Side-chain preferences of an antibody Fv against a DUF3006 protein

The surface covered by the antibody consisted mainly of β-strands and their adjoining loops in a DUF3006 domain-containing protein from Eubacteriales. It offered a hydrophobic patch beside a polar loop bearing a lysine.

Target sequence: MNFTLHDDYIVIVTLPTDSKQIEMGIHQKNGSFATWEVADGNYQQTHYFSDRDSATEDLCSRTLDELRLKKQVQKKEQERGR

Starting Fv: VH: QVQLVQSGAEVKKPGSSVKVSCKASGGTLKYYTVSWVRQAPGQGLEYLGEVFVFFDFANYNKKFKGRVTITADKSTSTAYMELSSLRSEDTAVYYCARKALFPDLGLPDEEYWGQGTMVTVSS VL: DVVMTQSPLSLPVTLGQPASISCRSSQSLVDEIGNTALNWFQQRPGQSPRRLIYKASNRDSGVPDRFSGSGSGTDFTLKISRVEAEDVGVYYCMQDVLLINTFGQGTKLEIK

Predicted complex (target, then binder):
């Protein structure tokens, strides 16, 4: 089994959106968790967590935010094309 | 009670390889890191590397430059350390140790050490 | 490359008296979630190492309360409030912040 690494973290979840990926990793030394965004090869907005549930909530919340933004943009474009 | 039981002492010639086993009894290695540490006679402790058993991924002290291979077998709860191209200065007691990787699984922050395996490298 | 420096390297102590061992790291041992990843180990003659203290100040299970760890940043201390005969051995500090651990040189505790 091959794993993707970022810094000292093993990437264990990747949730794609149209503009970016939202990822969760586990730290190789201390077993803590982190979440971040990847866009065009750039990693940003890293959050650190001592427990999995908090990291999972953050991962899902960030992904939902992206989906909500997509819907808002799509709704505006439909209104303009009228 | 978890015990880490290591394989027996070995006498090796320079240039050969040694493979030391570390078996967990009364427990598992699955959610744990197994690290390897050595101690030359009369000397301090030196870290070799570790394996994250669940991910089957290992990190190595670069001092050993690819001479060390650390693996684990989840089904037998056994970790292995292999040291190749042996030299006289590799004569040491080799220890394995297990510690929790996933603290949020309710696993206690406990660290168990094997009894040690003497490896003697002599011509 | 984190260097761990212990002092003293040899520590003769009278039974019942306190003992103090210093450990200094070449860089901060604070990890990504705010823990100080400094451990103390005891190795009695002829035995495997045993973790005494983790995260700078937490005693491991079964470790007597006469052992205590303190310090932060780069300077750390292991204290034994009243040395007993069974405390003879070598004590090591170890950084657990980087993927590759490093140990101090060891402090040999002896009863004088």
């Amino acid at each position: 089994m091959n794993f993707t690494l970022h810094d000292d973290y093993i990437v264990i979840v990747t949730l794609p959106t149209d503009s970016k990926q939202i990822e969760m990793g586990i730290h190789q030394k201390n077993g803590s968790f982190a979440t971040w965004e990847v866009a065009d090869g750039n990693y940003q907005q890293t959050h650190y967590f001592s427990d999995r549930d908090s990291a999972t909530e953050d991962l899902c919340s960030r992904t939902l935010d992206e989906l909500r933004l997509k819907k808002q943009v799509q709704k505006k474009e439909q209104e303009r094309g009228r | 009670q978890v015990q880490l039981v290591q394989s027996g002492a070995e006498v090796k010639k320079p240039g050969s390889s040694v493979k030391v086993s570390c078996k967990a009894s009364g427990g598992t290695l699955k959610y744990y890191t197994v690290s390897w540490v050595r101690q030359a006679p009369g000397q301090g402790l030196e870290y070799l590397g570790e394996v994250f058993v669940f991910f089957d991924f290992a990190n190595y002290n670069k001092k050993f430059k690819g001479r060390v291979t650390i693996t684990a077998d989840k089904s037998t709860s056994t970790a292995y350390m292999e040291l190749s191209s042996l030299r006289s200065e590799d004569t040491a007691v080799y220890y394995c140790a297990r510690k929790a990787l996933f603290p949020d699984l309710g696993l206690p922050d406990e660290e168990y050490w094997g009894q040690g395996t003497m490896v003697t490298v002599s011509s | 490359d984190v260097v761990m420096t212990q002092s003293p390297l040899s520590l003769p102590v009278t039974l019942g008296q306190p003992a103090s061992i210093s450990c200094r790291s070449s860089q901060s041992l604070v990890d990504e979630i705010g823990n100080t990843a400094l451990n103390w180990f005891q190795q009695r003659p002829g035995q495997s190492p045993r973790r005494l203290i983790y995260k700078a100040s937490n005693r491991d299970s079964g470790v007597p309360d006469r052992f205590s760890g303190s310090g932060s940043g780069t300077d750390f201390t292991l204290k034994i409030s009243r040395v007993e005969a069974e405390d003879v051995g070598v004590y090591y500090c170890m950084q657990d912040v980087l993927l590759i651990n490093t140990f101090g040189q060891g402090t040999k505790l002896e009863i004088k």

Every structure and binding outcome described here was computed rather than measured. Binder residues carry HC (heavy chain) or LC (light chain), and residues without a prefix belong to the target. Numbering is sequential along each chain and follows no antibody scheme. Each step was compared with the parent sequence, the best design up to that point, and mutations were carried forward only where stated.

1. With HC F55I/LC E32D/LC L99K introduced, the predicted affinity fell. In the parent, HC Phe55 lay against the hydrophobic patch of Phe3, Ile10, Ile12 and Ile26, LC Glu32 hydrogen-bonded to His27 and Asn30, and LC Leu99 rested on Asp8 and Gln28. The variant could not be placed reliably, so the cause remained open.

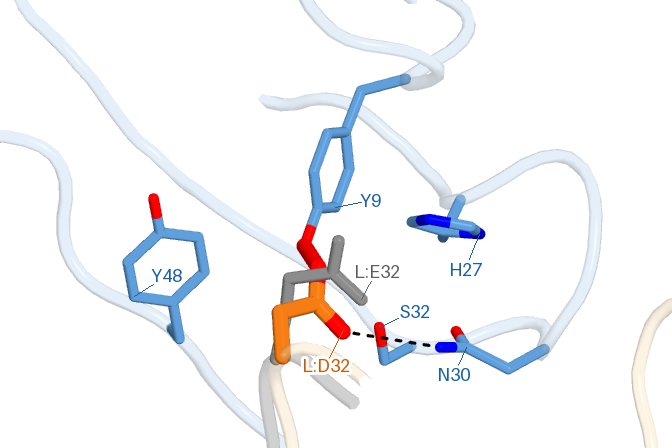
LC E32D is shown near target Tyr9, His27, Asn30 and Tyr48, with the old side chain gray, the new one orange and target residues blue. Here and below, any dashes link polar atoms that lie close in one sampled model; some don't hold up in repeat predictions, and the text doesn't count them.

2. HC F52L/HC F55L/HC P103D likely left complex formation unaffected, according to the model. HC Leu52 still met Gln28, while the smaller HC Leu55 kept Phe3 and Ile10 but lost Ile12 and Ile26. HC Asp103 settled against Asn30, which the proline had only grazed. Gains and losses may have balanced.

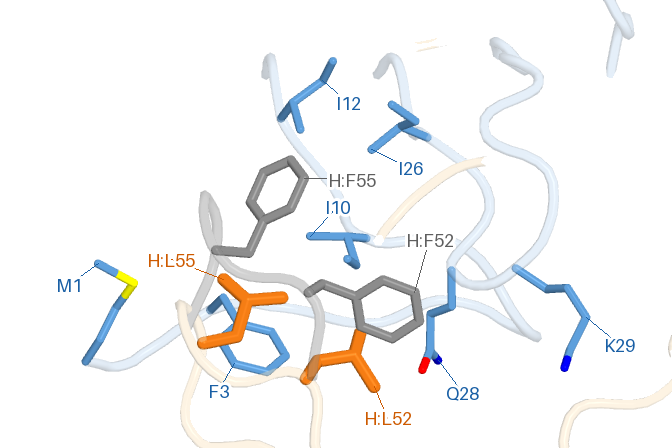
HC F55L and HC F52L appear with target Phe3, Ile10, Ile12, Ile26 and Gln28.

3. Given LC N101W, the model expected diminished binding. LC Asn101 had hydrogen-bonded to Lys29. No dependable structure emerged, but tryptophan is much larger and has no side-chain oxygen to accept a bond from lysine, so crowding or the lost bond could explain the decline.

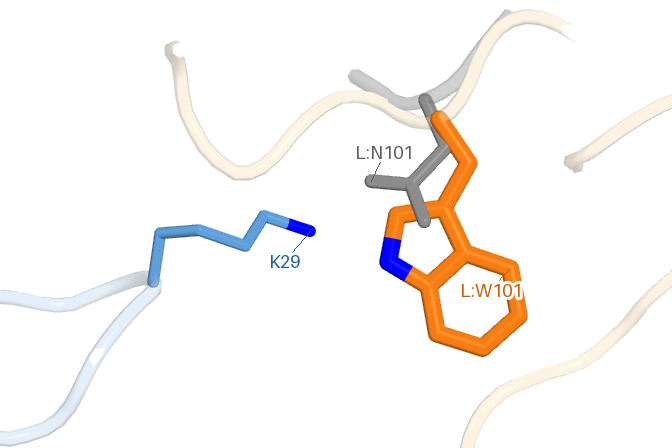
LC N101W is overlaid on the parent's pose beside target Lys29.

4. The LC E32G/LC L98T/LC N101D form was predicted to perform worse than the parent sequence. Glycine removed the side chain that had reached His27, Asn30 and Tyr48. LC Leu98 had only brushed Lys29, the partner of LC Asn101. With the new geometry uncertain, the three effects could not be separated.

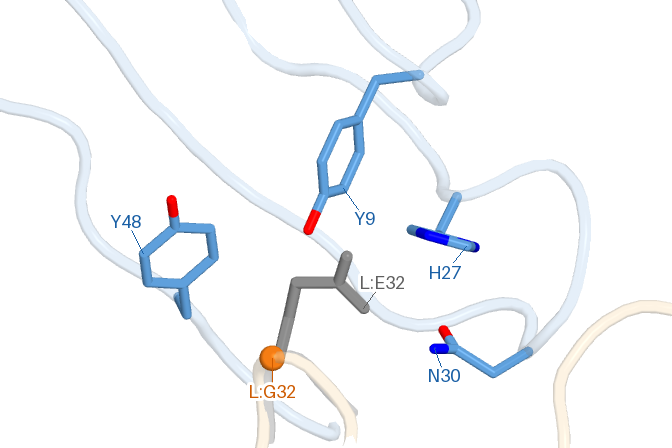
LC E32G is overlaid on the parent's pose near target His27, Asn30 and Tyr48.

5. For HC F102R/LC E32A/LC I33L, the affinity prediction was a decline from the parent. HC Phe102 had leaned on Ile26, and LC Ile33 on Ser32 and Ser50. Placing a charge at a hydrophobic contact may have hurt, as may losing the hydrogen bonds of LC Glu32, but no trustworthy structure was available to check either idea.

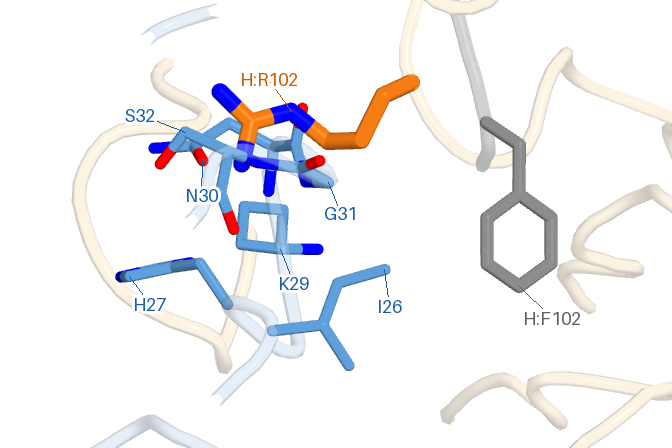
HC F102R is superimposed on the parent's pose near target Ile26, His27 and Gly31.

6. With LC D31N/LC L99K in place, the computed affinity dropped. LC Asp31 had scarcely reached Asn30, whereas LC Leu99 had touched Asp8 and Gln28 and made a backbone hydrogen bond to Lys29. The variant's position was unresolved. Both variants containing LC L99K had lost ground, which suggested, without proving, that extra positive charge near Lys29 was unwelcome.

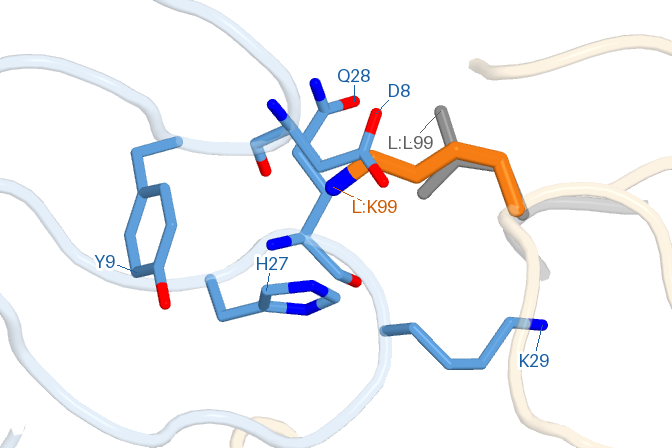
LC L99K is overlaid on the parent's pose beside target Asp8, Gln28 and Lys29.

7. HC L101V was predicted to favor complex formation, and this variant became the parent sequence. HC Leu101 had skimmed His27, Gln28, Asn30 and Gly31, and valine skimmed only the last two. Nearby, LC Leu99 took over from LC Asp96 in packing against Lys29. These small shifts did not clearly explain the gain.

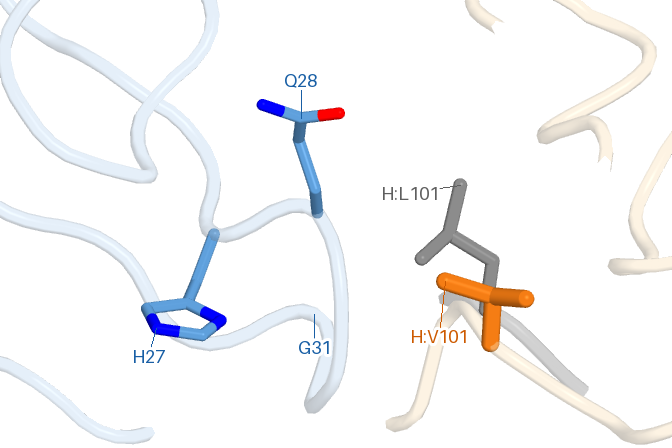
HC L101V appears with target His27, Gln28 and Gly31.

8. Given HC F57V/HC V101F/LC E32G, the model expected greatly diminished binding. In this parent, HC Phe57 lay on Met1 and Leu5, and HC Val101 made only glancing contact. The mutations shrank the first, enlarged the second and removed the hydrogen-bonding side chain of LC Glu32. No convincing arrangement was found, and this step alone could not assign blame.

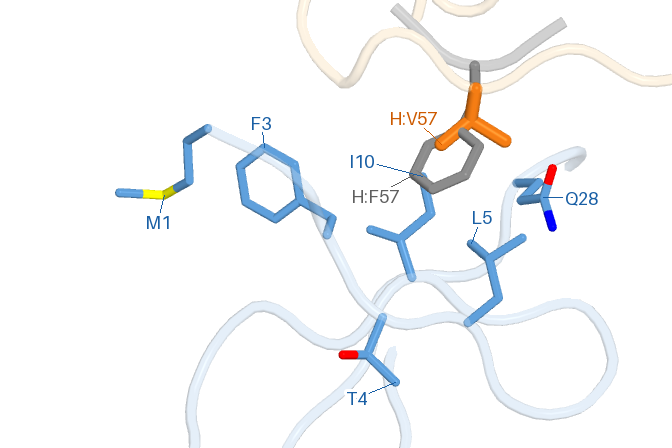
HC F57V is shown with target Met1, Phe3, Leu5, Ile10 and Gln28.

9. The HC F57Y form performed on a par with the parent in the model and was not kept. Tyrosine retained the contact with Leu5 and touched Gln28 in place of Met1. The site apparently tolerated a hydroxyl on the ring without profiting from it.

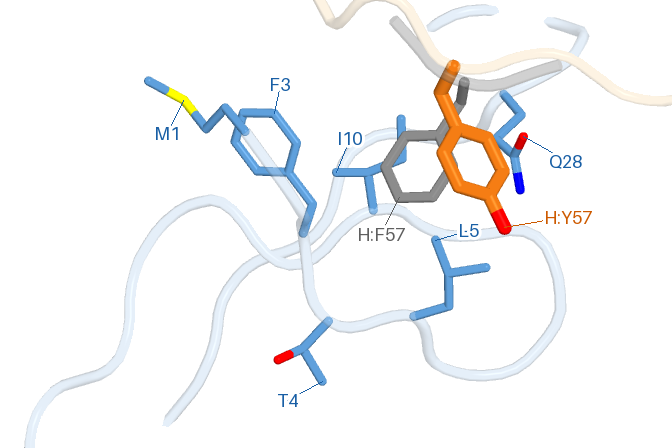
HC F57Y is drawn beside target Met1, Leu5 and Gln28.

10. For HC F52S/HC N59Q/LC E32Y, the affinity prediction was a steep decline. Gln28 had been held by packing from HC Phe52 and a hydrogen bond from HC Asn59. Altering both, while putting a bulky ring in place of LC Glu32, may have disturbed the grip of both chains on the polar loop, although the new contacts could not be established.

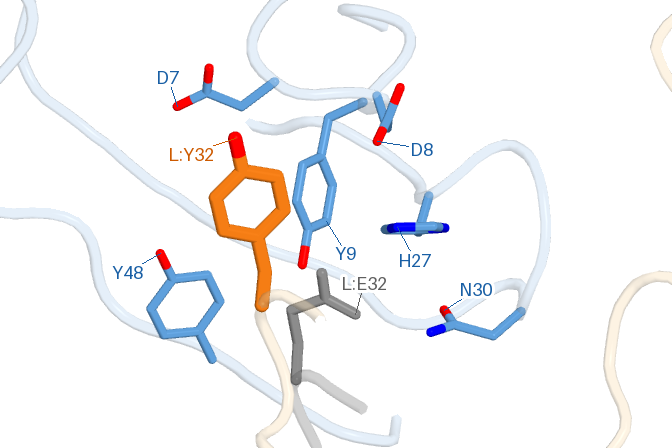
LC E32Y appears among target Asp8, Tyr9, His27, Asn30 and Tyr48.

11. With HC F55W/HC N59T/LC I33Q introduced, the predicted affinity fell sharply. Tryptophan added bulk at the hydrophobic patch, threonine may have been too short to reach Gln28, and glutamine replaced the nonpolar side chain lying on Ser32 and Ser50. Without a reliable complex, each remained only a possible cause.

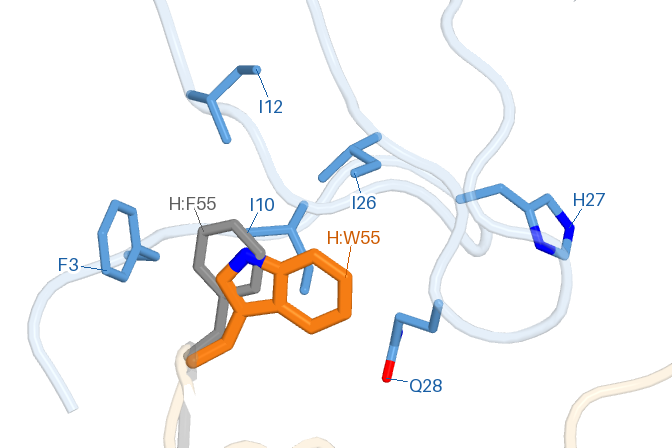
HC F55W is overlaid on the parent's pose against target Phe3, Ile10, Ile12 and Ile26.

12. HC F52I/LC N101D likely favored complex formation, by the model's estimate, and both mutations were carried forward. HC Ile52 preserved the packing on Gln28. LC Asp101 turned a hydrogen bond with Lys29 into a salt bridge, while LC Asp96 lost its own bridge to that lysine. HC Glu50 gained packing on Lys29, and Gly31 gained a backbone-to-backbone hydrogen bond with HC Val101 and contact with HC Phe102. The new charge pair and closer fit plausibly helped, but neither mutation was tested alone, and LC N101D had belonged to a losing combination in step 4.

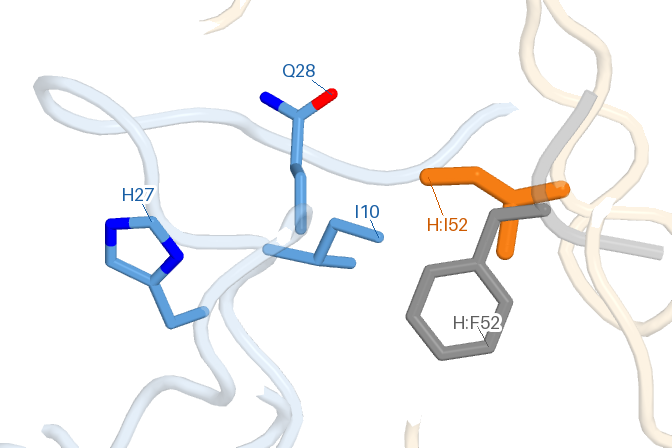
HC F52I is shown with target Ile10, His27 and Gln28.

13. Given HC F55W/HC F57N, binding was expected to weaken. HC Trp55 covered the same residues as phenylalanine had. HC Asn57 gave up Leu5, touched Phe3 and hydrogen-bonded to Gln28. Elsewhere, HC Lys99 came close to the like-charged Lys29, and HC Asp104 lost its hydrogen bond to the Arg52 backbone. The cost may therefore have been partly indirect.

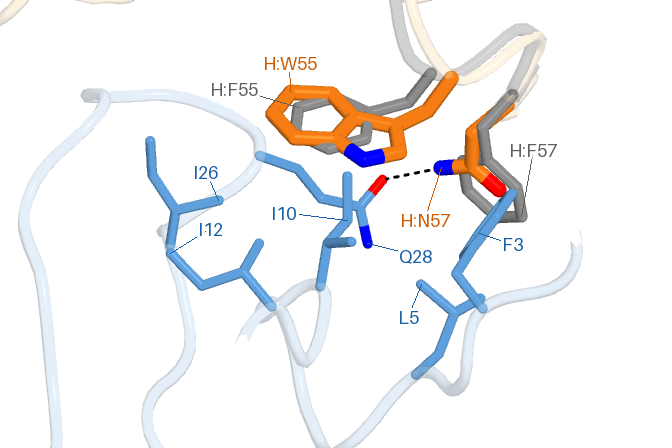
HC F55W and HC F57N appear with target Phe3, Leu5, Ile10, Ile26 and Gln28.

14. The HC F102T/LC D31S/LC I33E form was predicted to perform far worse than the parent. HC Phe102 had covered Ile26 and Gly31, LC Asp31 had hydrogen-bonded to Asn30, and LC Ile33 had rested on Ser32 and Ser50. Making two hydrophobic side chains polar was a plausible cause, though the variant's placement was too uncertain to confirm it.

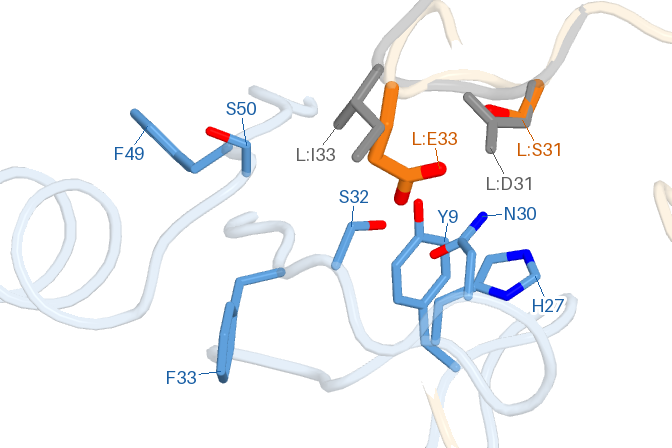
LC I33E and LC D31S are superimposed on the parent's pose near target Asn30, Ser32 and Ser50.

15. For LC E32G alone, the affinity prediction was a large decline. Glycine could neither hydrogen-bond through a side chain to His27 and Asn30 nor cover Tyr48, and it may also have loosened the binder's loop. No firm structure was obtained, but this isolated result made the mutation a likely contributor to the losses in steps 4 and 8.

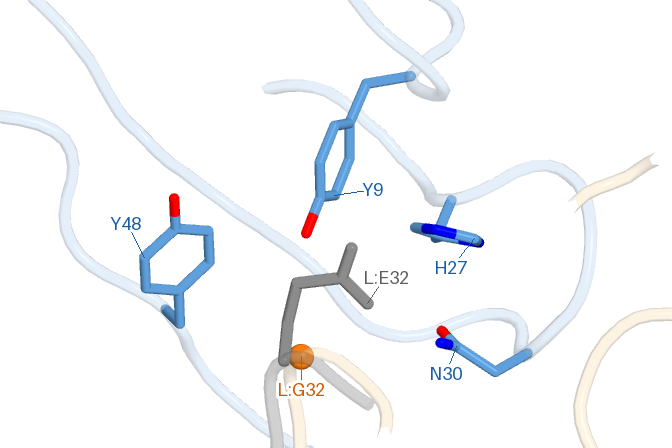
LC E32G is laid over the parent's pose among target Tyr9, His27, Asn30 and Tyr48.

16. With HC F57V/HC V101F/LC E32D introduced, the predicted affinity rose, and all three entered the parent sequence. HC Val57 met Ile10 instead of Leu5 and Gln28. HC Phe101 traded the backbone bond to Gly31 for packing across Ile26, His27, Gln28 and Gly31. The shorter LC Asp32 kept Tyr48, hydrogen-bonded to Tyr9 in place of His27 and Asn30, and no longer sat close to the like-charged Asp8. The same HC pair had fared badly alongside glycine in step 8, which pointed to the importance of LC position 32, although the parents also differed.

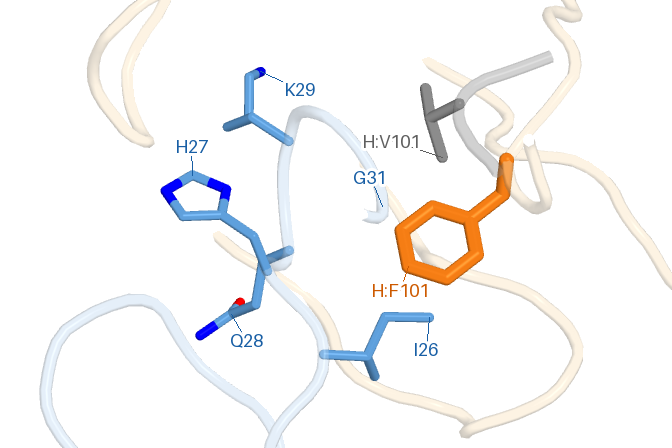
HC V101F is drawn with target Ile26, His27, Gln28 and Gly31.

17. LC D31S was predicted to leave complex formation about unchanged, so the parent was retained. Serine gave up the hydrogen bond to Asn30 and made only faint contact there. That bond seemed to contribute little, which suggested that the other two mutations mattered more in step 14.

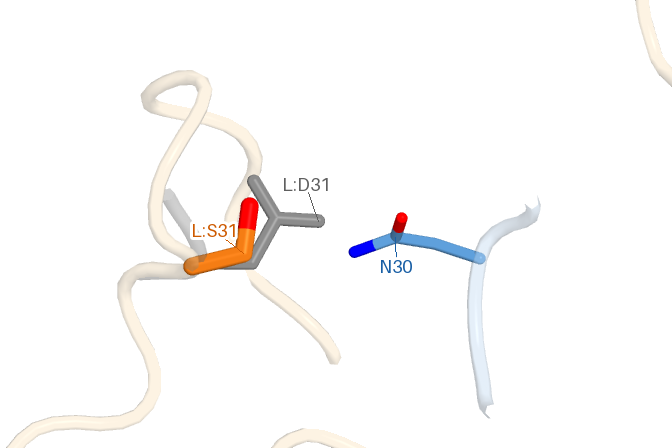
LC D31S is shown beside target Asn30.

The best design overall came from step 16 and carried HC F52I/F57V/L101F and LC E32D/N101D relative to the start. It was predicted to bind far better than the starting Fv, with moderate confidence in the modelled interface.

Final Fv: VH: QVQLVQSGAEVKKPGSSVKVSCKASGGTLKYYTVSWVRQAPGQGLEYLGEVIVFFDVANYNKKFKGRVTITADKSTSTAYMELSSLRSEDTAVYYCARKAFFPDLGLPDEEYWGQGTMVTVSS VL: DVVMTQSPLSLPVTLGQPASISCRSSQSLVDDIGNTALNWFQQRPGQSPRRLIYKASNRDSGVPDRFSGSGSGTDFTLKISRVEAEDVGVYYCMQDVLLIDTFGQGTKLEIK

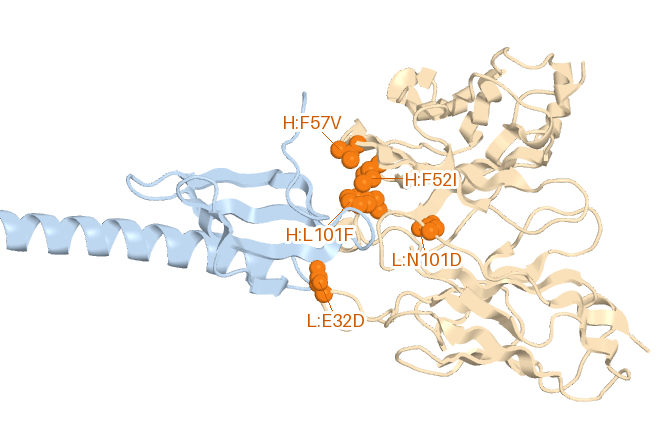
The whole final complex is shown with the target pale blue, the binder pale orange and side chains that differ from the start as orange spheres.

Taken together, the predictions favored acidic partners around Lys29, supplied by HC Glu50 and LC Asp101, with LC Leu99 packed alongside. Tryptophan at LC 101 was disfavored, as were both combinations placing lysine at LC 99. The neighboring Gln28 was served by hydrophobic packing from HC Ile52 and a hydrogen bond from HC Asn59.

On the hydrophobic patch, the favored design placed phenylalanines at HC 55, 101 and 102, all reaching Ile26, while valine sufficed at HC 57. LC Ile33 covered Ser32, Phe49 and Ser50, and HC Asp104 formed a salt bridge with Arg52. Variants with tryptophan at HC 55, or polar residues at HC 102 or LC 33, ranked lower, though always in company with other mutations.

At LC 32, the predictions favored an acidic side chain able to hydrogen-bond while lying against Tyr48, with aspartate in the best design. Glycine at that position was the clearest single change to avoid.